# A nanobody's interface with a thermonuclease family protein

The target is a thermonuclease family protein from Pseudomonadota.

Target sequence: MDRYMTRAFAAALLLLCAAASVQAAQRIEGRVVAVHDGDTITILDHSRAEHRIRLSQIDAPELGHGKNDPGQPFGQRARQSLSDLVYGLDVRAECETTDRYGRHVCTVWTGPLNVNLEQVRRGMAWVYRKYANNPEYARAEASARQSRRGLWADHGPVPPWEWRKAANDGTGVVCAMDTKPCQDGSWVSKRPPRCEFAPCPR

Starting nanobody, numbered sequentially along its chain: EVKLVESGGGLVQPGGSLRLSCAASGSNVKLVLLGWYRQTPGKQRDLVADIADNGNAKYGDSVKGRFTISRDNTKNTVYLQMNSLKPEDTAVYYCYGFALSLGDYWGQGTQVTVSS

This is the structural model for those sequences.
């Protein structure tokens, strides 16, 4: 009797936990009061609580952390693009989870506009490879690459996850973020190991 | 130690106008939002309007088209122009400020009374 009750009770608890996981999906609405980089914002909700939001499925070039860490090329441009889209506006964030840093991982909307997707369309973020199973995001990145929008104007852009890996491992040389314009309207950056400007394309 | 000091409240007849001012002083704290809430006895404070430091404004539904919010970032001052005032606008108006990671700041409140 107790063994059957224990197994039935455990099965019921597992089902309740699964249902609770489905109902844990979260919607956050409010005013964007900070844009930290090209994929991270703070929303002030209607109860005046602050929520840190990480834009789901995308990865923007890294911002610098002072004079000894200049960040990636296009880091500031990606931040500015996101700020132009959302700063000081009401937004709706549809959140899937919370990351290890306490940020809500969400798709952000201004009215009908998917802000995550628009950052990719503008060439201000990469589709993050682990989550690149949405064909709309893949097509947006392909379009940005083909049109050389934003970061795709650089002939050898480094993905932010590779940039972070090289910095953390200490195995790669981290170059300054300096860029220079080329005659065809593209931009080139410094590349390891010598940190010299890449040649301009013809 | 941000202090918010309101001025411009008072008594006005229906259809009249008032202009509220609020000056923020006492700190180098950046106020991302500045604005106004109002409260009648027995009710919660309601948003009247706020404005971000880039000029993006938000209005409560009952005041859209009648009230205009503006701010002067060099003076850390927010203004509320209230036109076509109705008896329903009678309330204590509180200046509101928000600073990222520091939270909310509130003024002492100024009475606005719309009565014949």
């Amino acid at each position: 009797m107790d063994r059957y009750m224990t197994r039935a009770f455990a099965a019921a608890l597992l089902l309740l936990c699964a249902a609770a996981s489905v109902q844990a999906a979260q919607r956050i609405e409010g005013r964007v009061v900070a844009v930290h980089d090209g994929d991270t914002i703070t929303i002030l909700d209607h109860s005046r609580a602050e929520h840190r939001i990480r834009l789901s499925q995308i990865d923007a070039p890294e911002l610098g952390h002072g004079k000894n860490d200049p960040g990636q090329p296009f880091g500031q441009r990606a931040r500015q693009s996101l700020s132009d889209l959302v700063y000081g506006l009401d937004v709706r964030a549809e959140c899937e989870t919370t990351d290890r840093y306490g940020r809500h991982v969400c798709t952000v909307w201004t009215g009908p506009l998917n802000v995550n997707l628009e950052q990719v369309r503008r060439g201000m973020a990469w589709v993050y490879r682990k989550y690149a199973n949405n064909p709309e995001y893949a097509r947006a990145e392909a379009s940005a690459r083909q049109s050389r929008r934003g970061l795709w104007a650089d002939h050898g852009p480094v993905p932010p996850w590779e940039w972070r890996k090289a910095a953390n491992d200490g195995t790669g040389v981290v170059c300054a973020m300096d860029t220079k314009p080329c005659q065809d309207g593209s931009w080139v950056s410094k590349r390891p190991p010598r940190c010299e400007f890449a040649p301009c394309p013809r | 130690e941000v202090k918010l000091v309101e001025s411009g409240g008072g008594l006005v007849q229906p259809g009249g106008s008032l202009r509220l001012s609020c000056a923020a002083s006492g700190s180098n704290v950046k106020l991302v939002l500045l604005g106004w809430y109002r409260q009648t006895p027995g009710k919660q404070r309601d948003l009247v309007a706020d404005i971000a430091d880039n000029g993006n404004a938000k209005y409560g539904d009952s005041v859209k088209g009648r009230f205009t919010i503006s701010r002067d970032n060099t003076k850390n001052t927010v203004y509320l122009q209230m036109n076509s005032l109705k008896p329903e606008d009678t309330a204590v108006y509180y200046c509101y400020g928000f600073a990222l990671s520091l939270g909310d700041y509130w003024g002492q409140g100024t009475q606005v009374t719309v009565s014949s």

None of these binders has been made or tested, so every structure and binding effect is a prediction.

## CDR2 and CDR3 against the target's strands

Is D50T+L100R predicted to make this binder stickier to the target?

Result: No, less sticky. In the parent sequence (the best design so far), D50 in CDR2 forms a salt bridge with target R31, and L100 in CDR3 rests against target A34 and T42. The candidate cannot be placed reliably on the target. Threonine cannot keep the salt bridge, but this pair alone does not show which change is responsible.

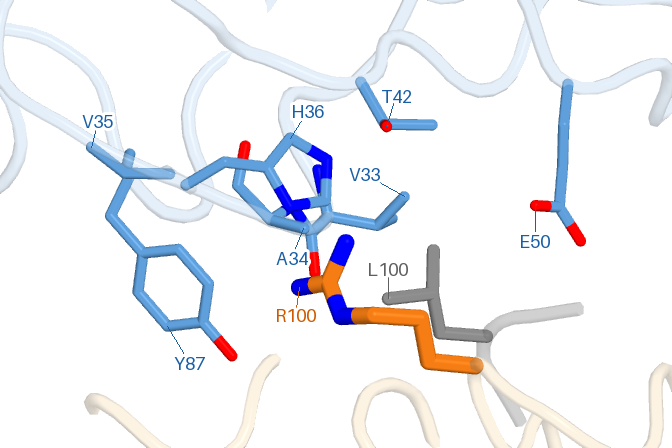
L100R laid onto the parent's pose, with the old side chain gray, the new one orange and target residues, including A34, T42 and E50, blue. Only one of the repeated predictions is pictured each time, with dashes for its possible hydrogen bonds; the text follows the consensus of the predictions, so the two can differ.

Would you expect L100R alone to loosen the binder's hold?

Result: No, the predicted hold is far tighter, and L100R is kept. Arginine still meets target A34 and T42, reaches V33 and adds a salt bridge with E50. Its long stem probably stands in for leucine while its charged tip finds a partner. This also points to D50T as the harmful change in the previous candidate.

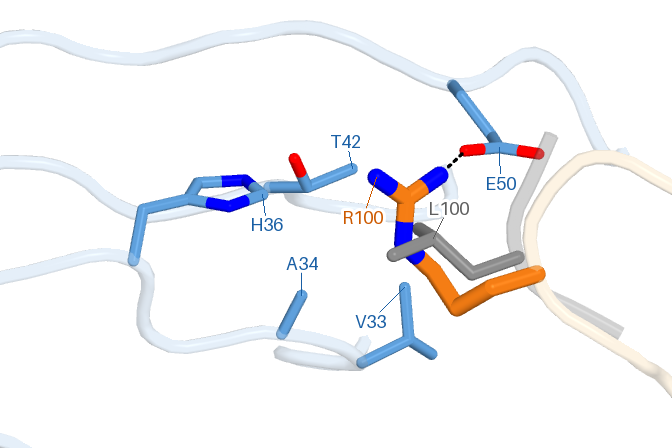
L100R beside target V33, A34, T42 and E50.

## Around target R31, D90 and R48

What does L33Y do to the interaction with the target?

Result: It greatly loosens the modelled interaction. Binder L33, in CDR1, lies against target R31 and V33. Tyrosine keeps both contacts, touches target G88 and hydrogen bonds to the backbone of target V32, but binder N56 loses its backbone hydrogen bond to target R31. The larger ring may disturb the fit of the neighboring loop.

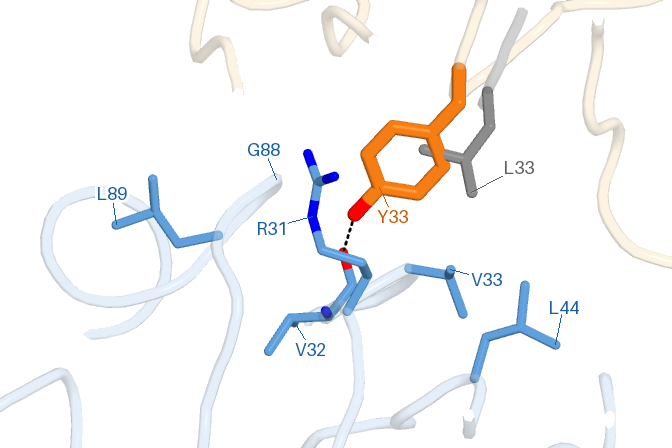
L33Y among target R31, V32, V33 and G88.

I need a binder at least as good as the parent sequence. Does K58W+Y96E clear that bar?

Result: No, it is predicted to fall far short. At binder position 58, tryptophan still touches target D90 but gives up lysine's salt bridge. At 96, glutamate trades tyrosine's packing against target R48 for a salt bridge with it. Either loss could matter, and the new charge pair does not rescue the candidate.

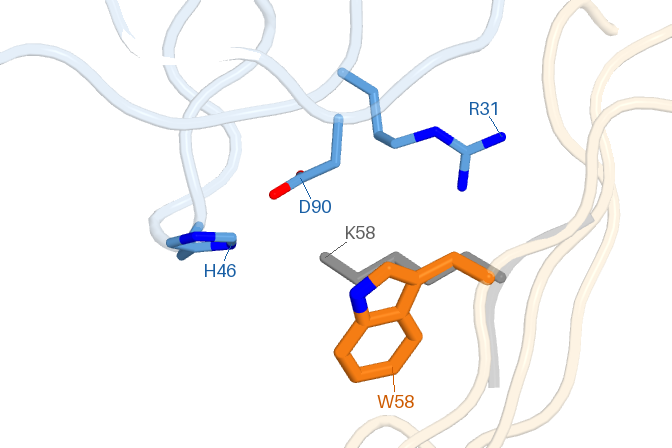
K58W near target R31, H46 and D90.

## Binder positions 56, 100 and 96

Does N56K+R100K cost us anything in binding?

Result: No, it gains predicted binding, and both changes enter the parent sequence. Binder K56 keeps the backbone hydrogen bond to target R31 and the contacts with G88 and L89, but loses asparagine's bond to the backbone of target Y87. Binder K100 only grazes target A34, with no salt bridge to E50. These thinner contacts do not explain the gain.

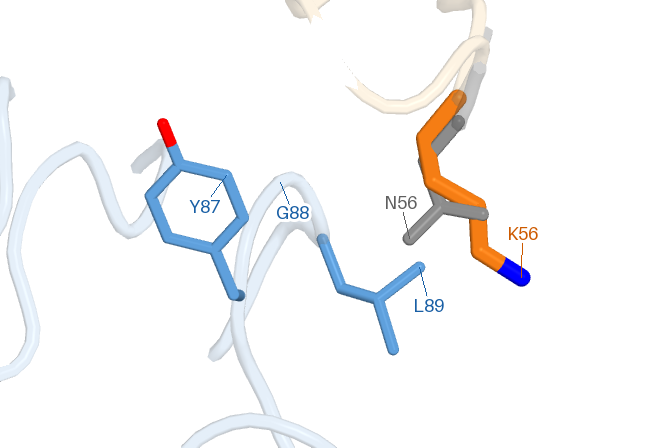
N56K beside target Y87, G88 and L89.

Is Y96F predicted to make the binder stickier?

Result: No, less sticky. Both rings lie against target R48, so the contacts show no clear cause. Phenylalanine lacks only the hydroxyl, which suggests that tyrosine's polar tip suits this spot beside a charged residue.

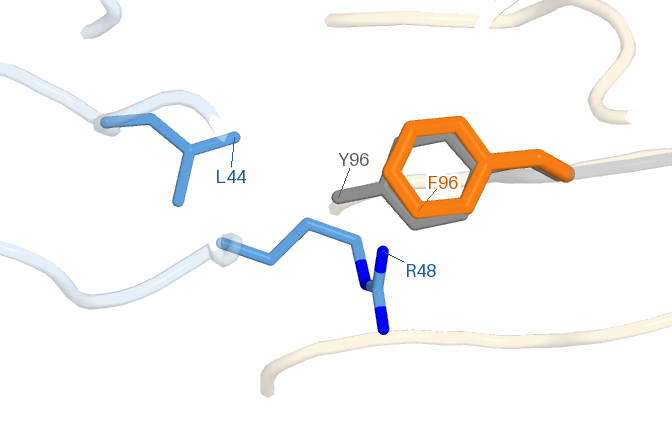
Y96F next to target L44 and R48.

## CDR2 facing target Y87 and D90

Would you expect N54M+Y96F to loosen the hold on the target?

Result: Yes, the predicted hold loosens sharply, and no dependable binding arrangement emerges. Binder N54 sits against target Y87 and hydrogen bonds to its backbone, a role methionine's side chain is poorly suited to fill. Y96F alone does less harm, so N54M probably adds damage of its own.

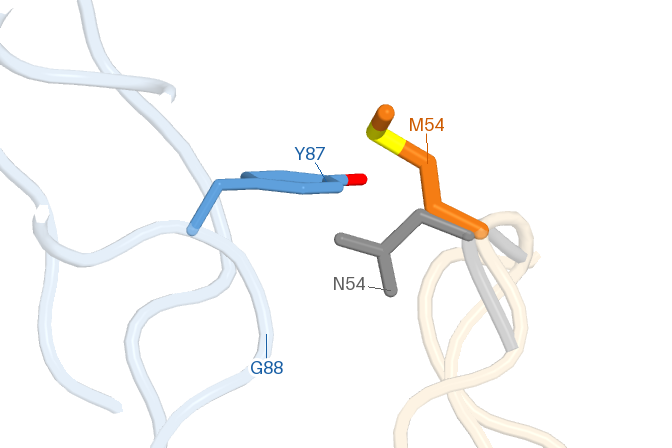
N54M overlaid on the parent's pose, near target Y87 and G88.

What does K58Y do to the interaction?

Result: It loosens the computed interaction a great deal, leaving the binder's placement uncertain. Binder K58 both touches target D90 and pairs with its negative charge. Tyrosine, like tryptophan earlier, is neutral and bulky, so the positive charge or slim shape of lysine likely matters here.

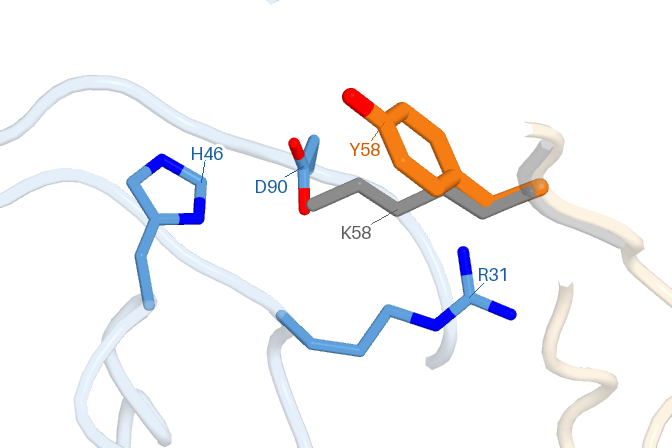
K58Y overlaid on the parent's pose, near target R31, H46 and D90.

## CDR1 and target V33

Does L33Y, made in the current parent sequence, give a binder that is at least as good?

Result: No, the prediction puts it far behind. Where leucine meets target R31 and V33, tyrosine now lies against target R79 and Q80, hydrogen bonding to Q80, because the binder adopts a different pose. The move may mean that tyrosine fits the original site poorly.

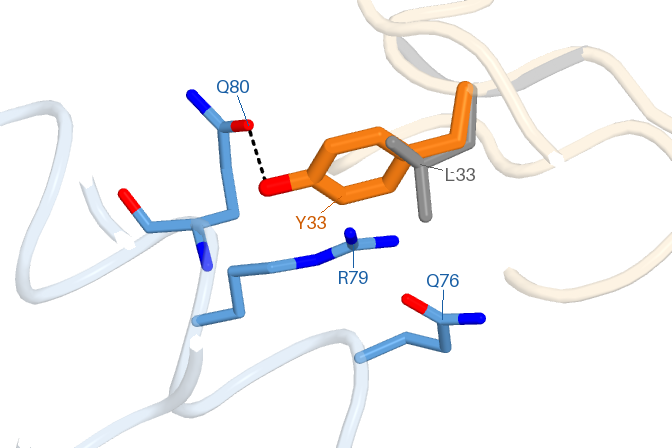
L33Y near target Q76, R79 and Q80, with the old binder laid onto the new pose.

Does V32M cost us any binding?

Result: Yes, much of the predicted binding is lost. Binder V32 nestles against target V33, whereas the candidate has no trustworthy pose. Methionine is also hydrophobic, so its extra length and flexibility are the likelier problem.

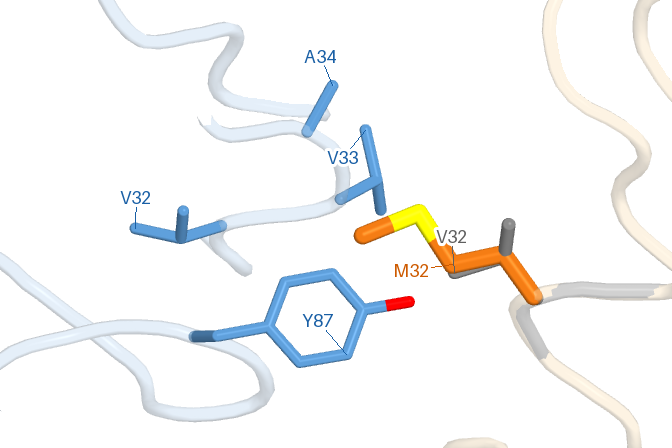
Binder V32M overlaid on the parent's pose, near target V33, A34 and Y87.

## CDR2 beside target Y87 and G88

Is N54E expected to make the binder stickier?

Result: No, far less sticky, with no reliable placement on the target. Asparagine's amide can donate a hydrogen bond to the backbone of target Y87. Glutamate is longer, negatively charged and unable to donate one, any of which could spoil that contact.

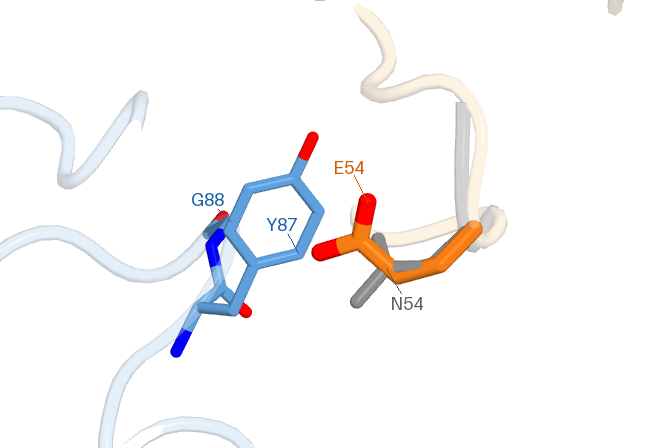
N54E overlaid on the parent's pose, beside target Y87 and G88.

Would you expect A52E to loosen the binder's hold?

Result: Yes, the modelled hold is much looser, and the pose becomes uncertain. Binder A52 only brushes target R31 and G88, but light contact need not mean spare room. Glutamate may be too large here, or may bring its charge too close to binder D50.

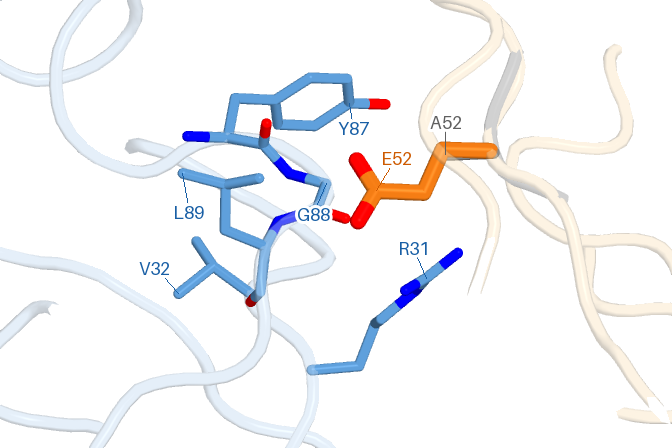
A52E overlaid on the parent's pose, among target R31, Y87, G88 and L89.

What does N54G do to the interaction?

Result: It greatly loosens the predicted interaction, and no convincing complex forms in the model. Glycine removes the side chain that meets target Y87 and makes the loop more flexible. Since both longer residues and the smallest one fare badly, asparagine's particular size and hydrogen bonding seem to matter.

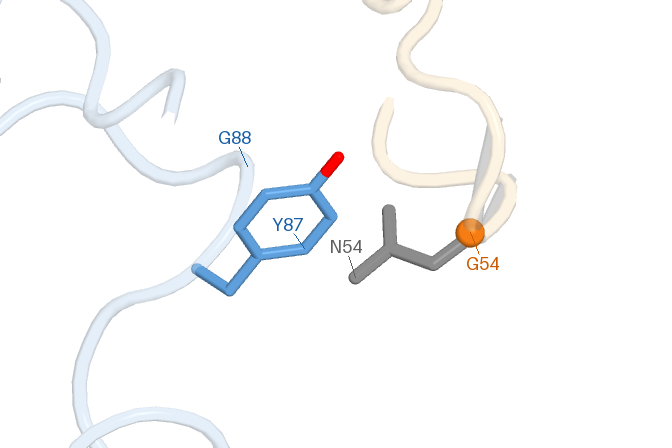
N54G overlaid on the parent's pose, beside target Y87 and G88.

## Contacts with target R48 and R31

I need to match the parent sequence or beat it. Does D104N clear that bar?

Result: Yes, it is predicted to surpass it, and D104N is carried forward. Binder D104 lies against target R48 and forms a salt bridge with it, while asparagine instead hydrogen bonds to that residue's backbone. A neutral amide may be easier to draw out of water than a charged group, which could outweigh the lost bridge.

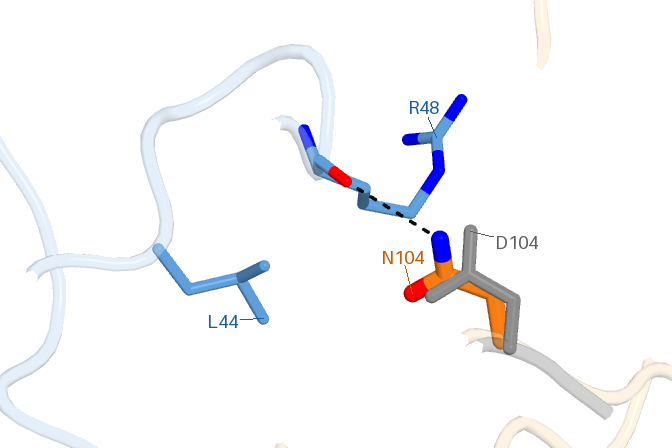
D104N next to target L44 and R48.

Does K56N cost us anything in binding?

Result: No, predicted binding stays about the same, and the parent sequence keeps K56. Asparagine regains its hydrogen bond to the backbone of target Y87, while both residues keep the contacts with target R31, G88 and L89. The tie suggests that R100K supplies the earlier gain from N56K+R100K.

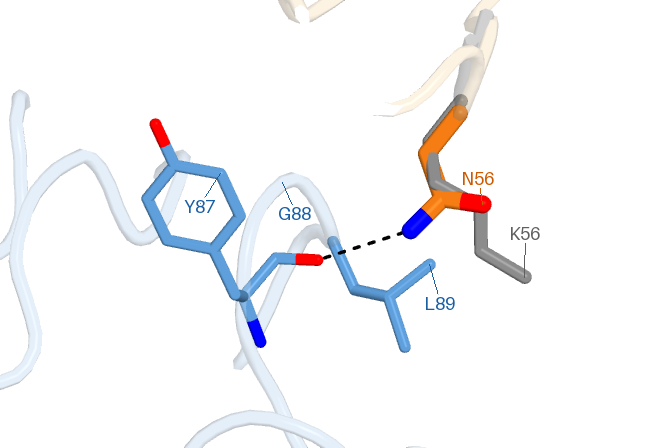
K56N beside target Y87, G88 and L89.

Is L33F predicted to make the binder stickier?

Result: No, far less sticky. Phenylalanine keeps the contacts with target R31 and V33 and adds L44. Binder K56 also gains a hydrogen bond to the backbone of target Y87, and binder K58 now touches target R31. These additions do not explain the loss, though together with L33Y the outcome suggests that aromatic rings suit this position poorly.

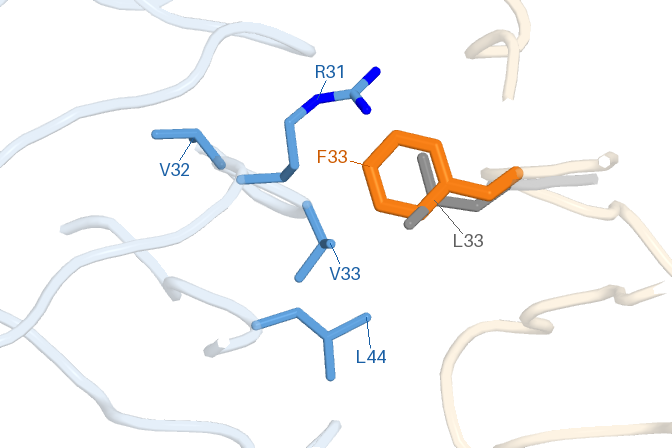
L33F among target R31, V32, V33 and L44.

Would you expect D50Y+N104D to loosen the hold?

Result: Yes, the predicted hold loosens greatly, and the binder cannot be positioned with confidence. D50Y removes the charge that pairs with target R31, while N104D undoes the favorable change beside target R48. The drop exceeds what that reversal alone should cost, so D50Y probably contributes.

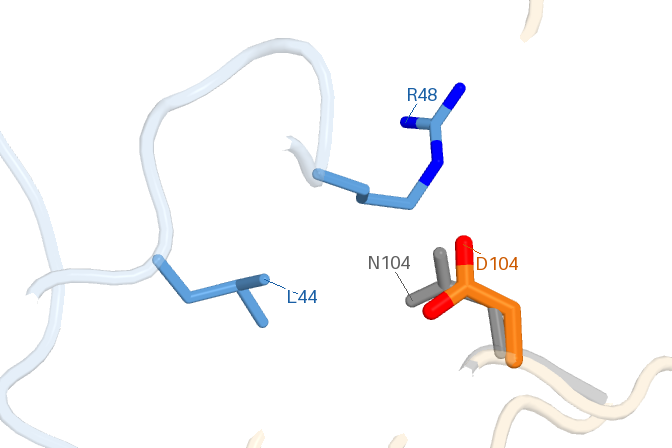
N104D overlaid on the parent's pose, next to target L44 and R48.

## The whole interface

The best design carries N56K+L100K+D104N relative to the start. It is predicted to bind far better than the starting nanobody, and its interface is modelled with confidence.

Best sequence: EVKLVESGGGLVQPGGSLRLSCAASGSNVKLVLLGWYRQTPGKQRDLVADIADNGKAKYGDSVKGRFTISRDNTKNTVYLQMNSLKPEDTAVYYCYGFAKSLGNYWGQGTQVTVSS

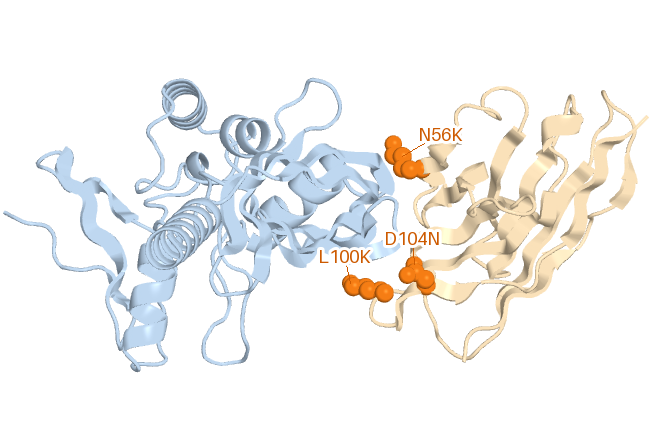
The whole complex, with the target pale blue, the binder pale orange and the side chains from N56K+L100K+D104N as orange spheres.

What does this target want from a binder?

The predictions favor compact aliphatic side chains, binder V32 and L33, against target V33. In CDR2 they favor an acid at 50 for target R31, lysine at 58 for target D90, a small residue at 52 and asparagine at 54 for the backbone of target Y87. Binder position 56 accepts lysine or asparagine.

In CDR3 they favor tyrosine at 96 and neutral asparagine at 104, both beside target R48, and a positive residue at 100, with lysine apparently ahead of arginine. Binder D53 contacts target Y87, and binder F98 covers target V33, L44 and E50, but neither is varied here.

The predictions argue against aromatic rings at binder positions 33 and 58, methionine at 32, glutamate at 52, and replacing D50 or N54. Extra contacts alone are a poor guide, since some candidates add them and lose predicted binding, while others shed a salt bridge and improve.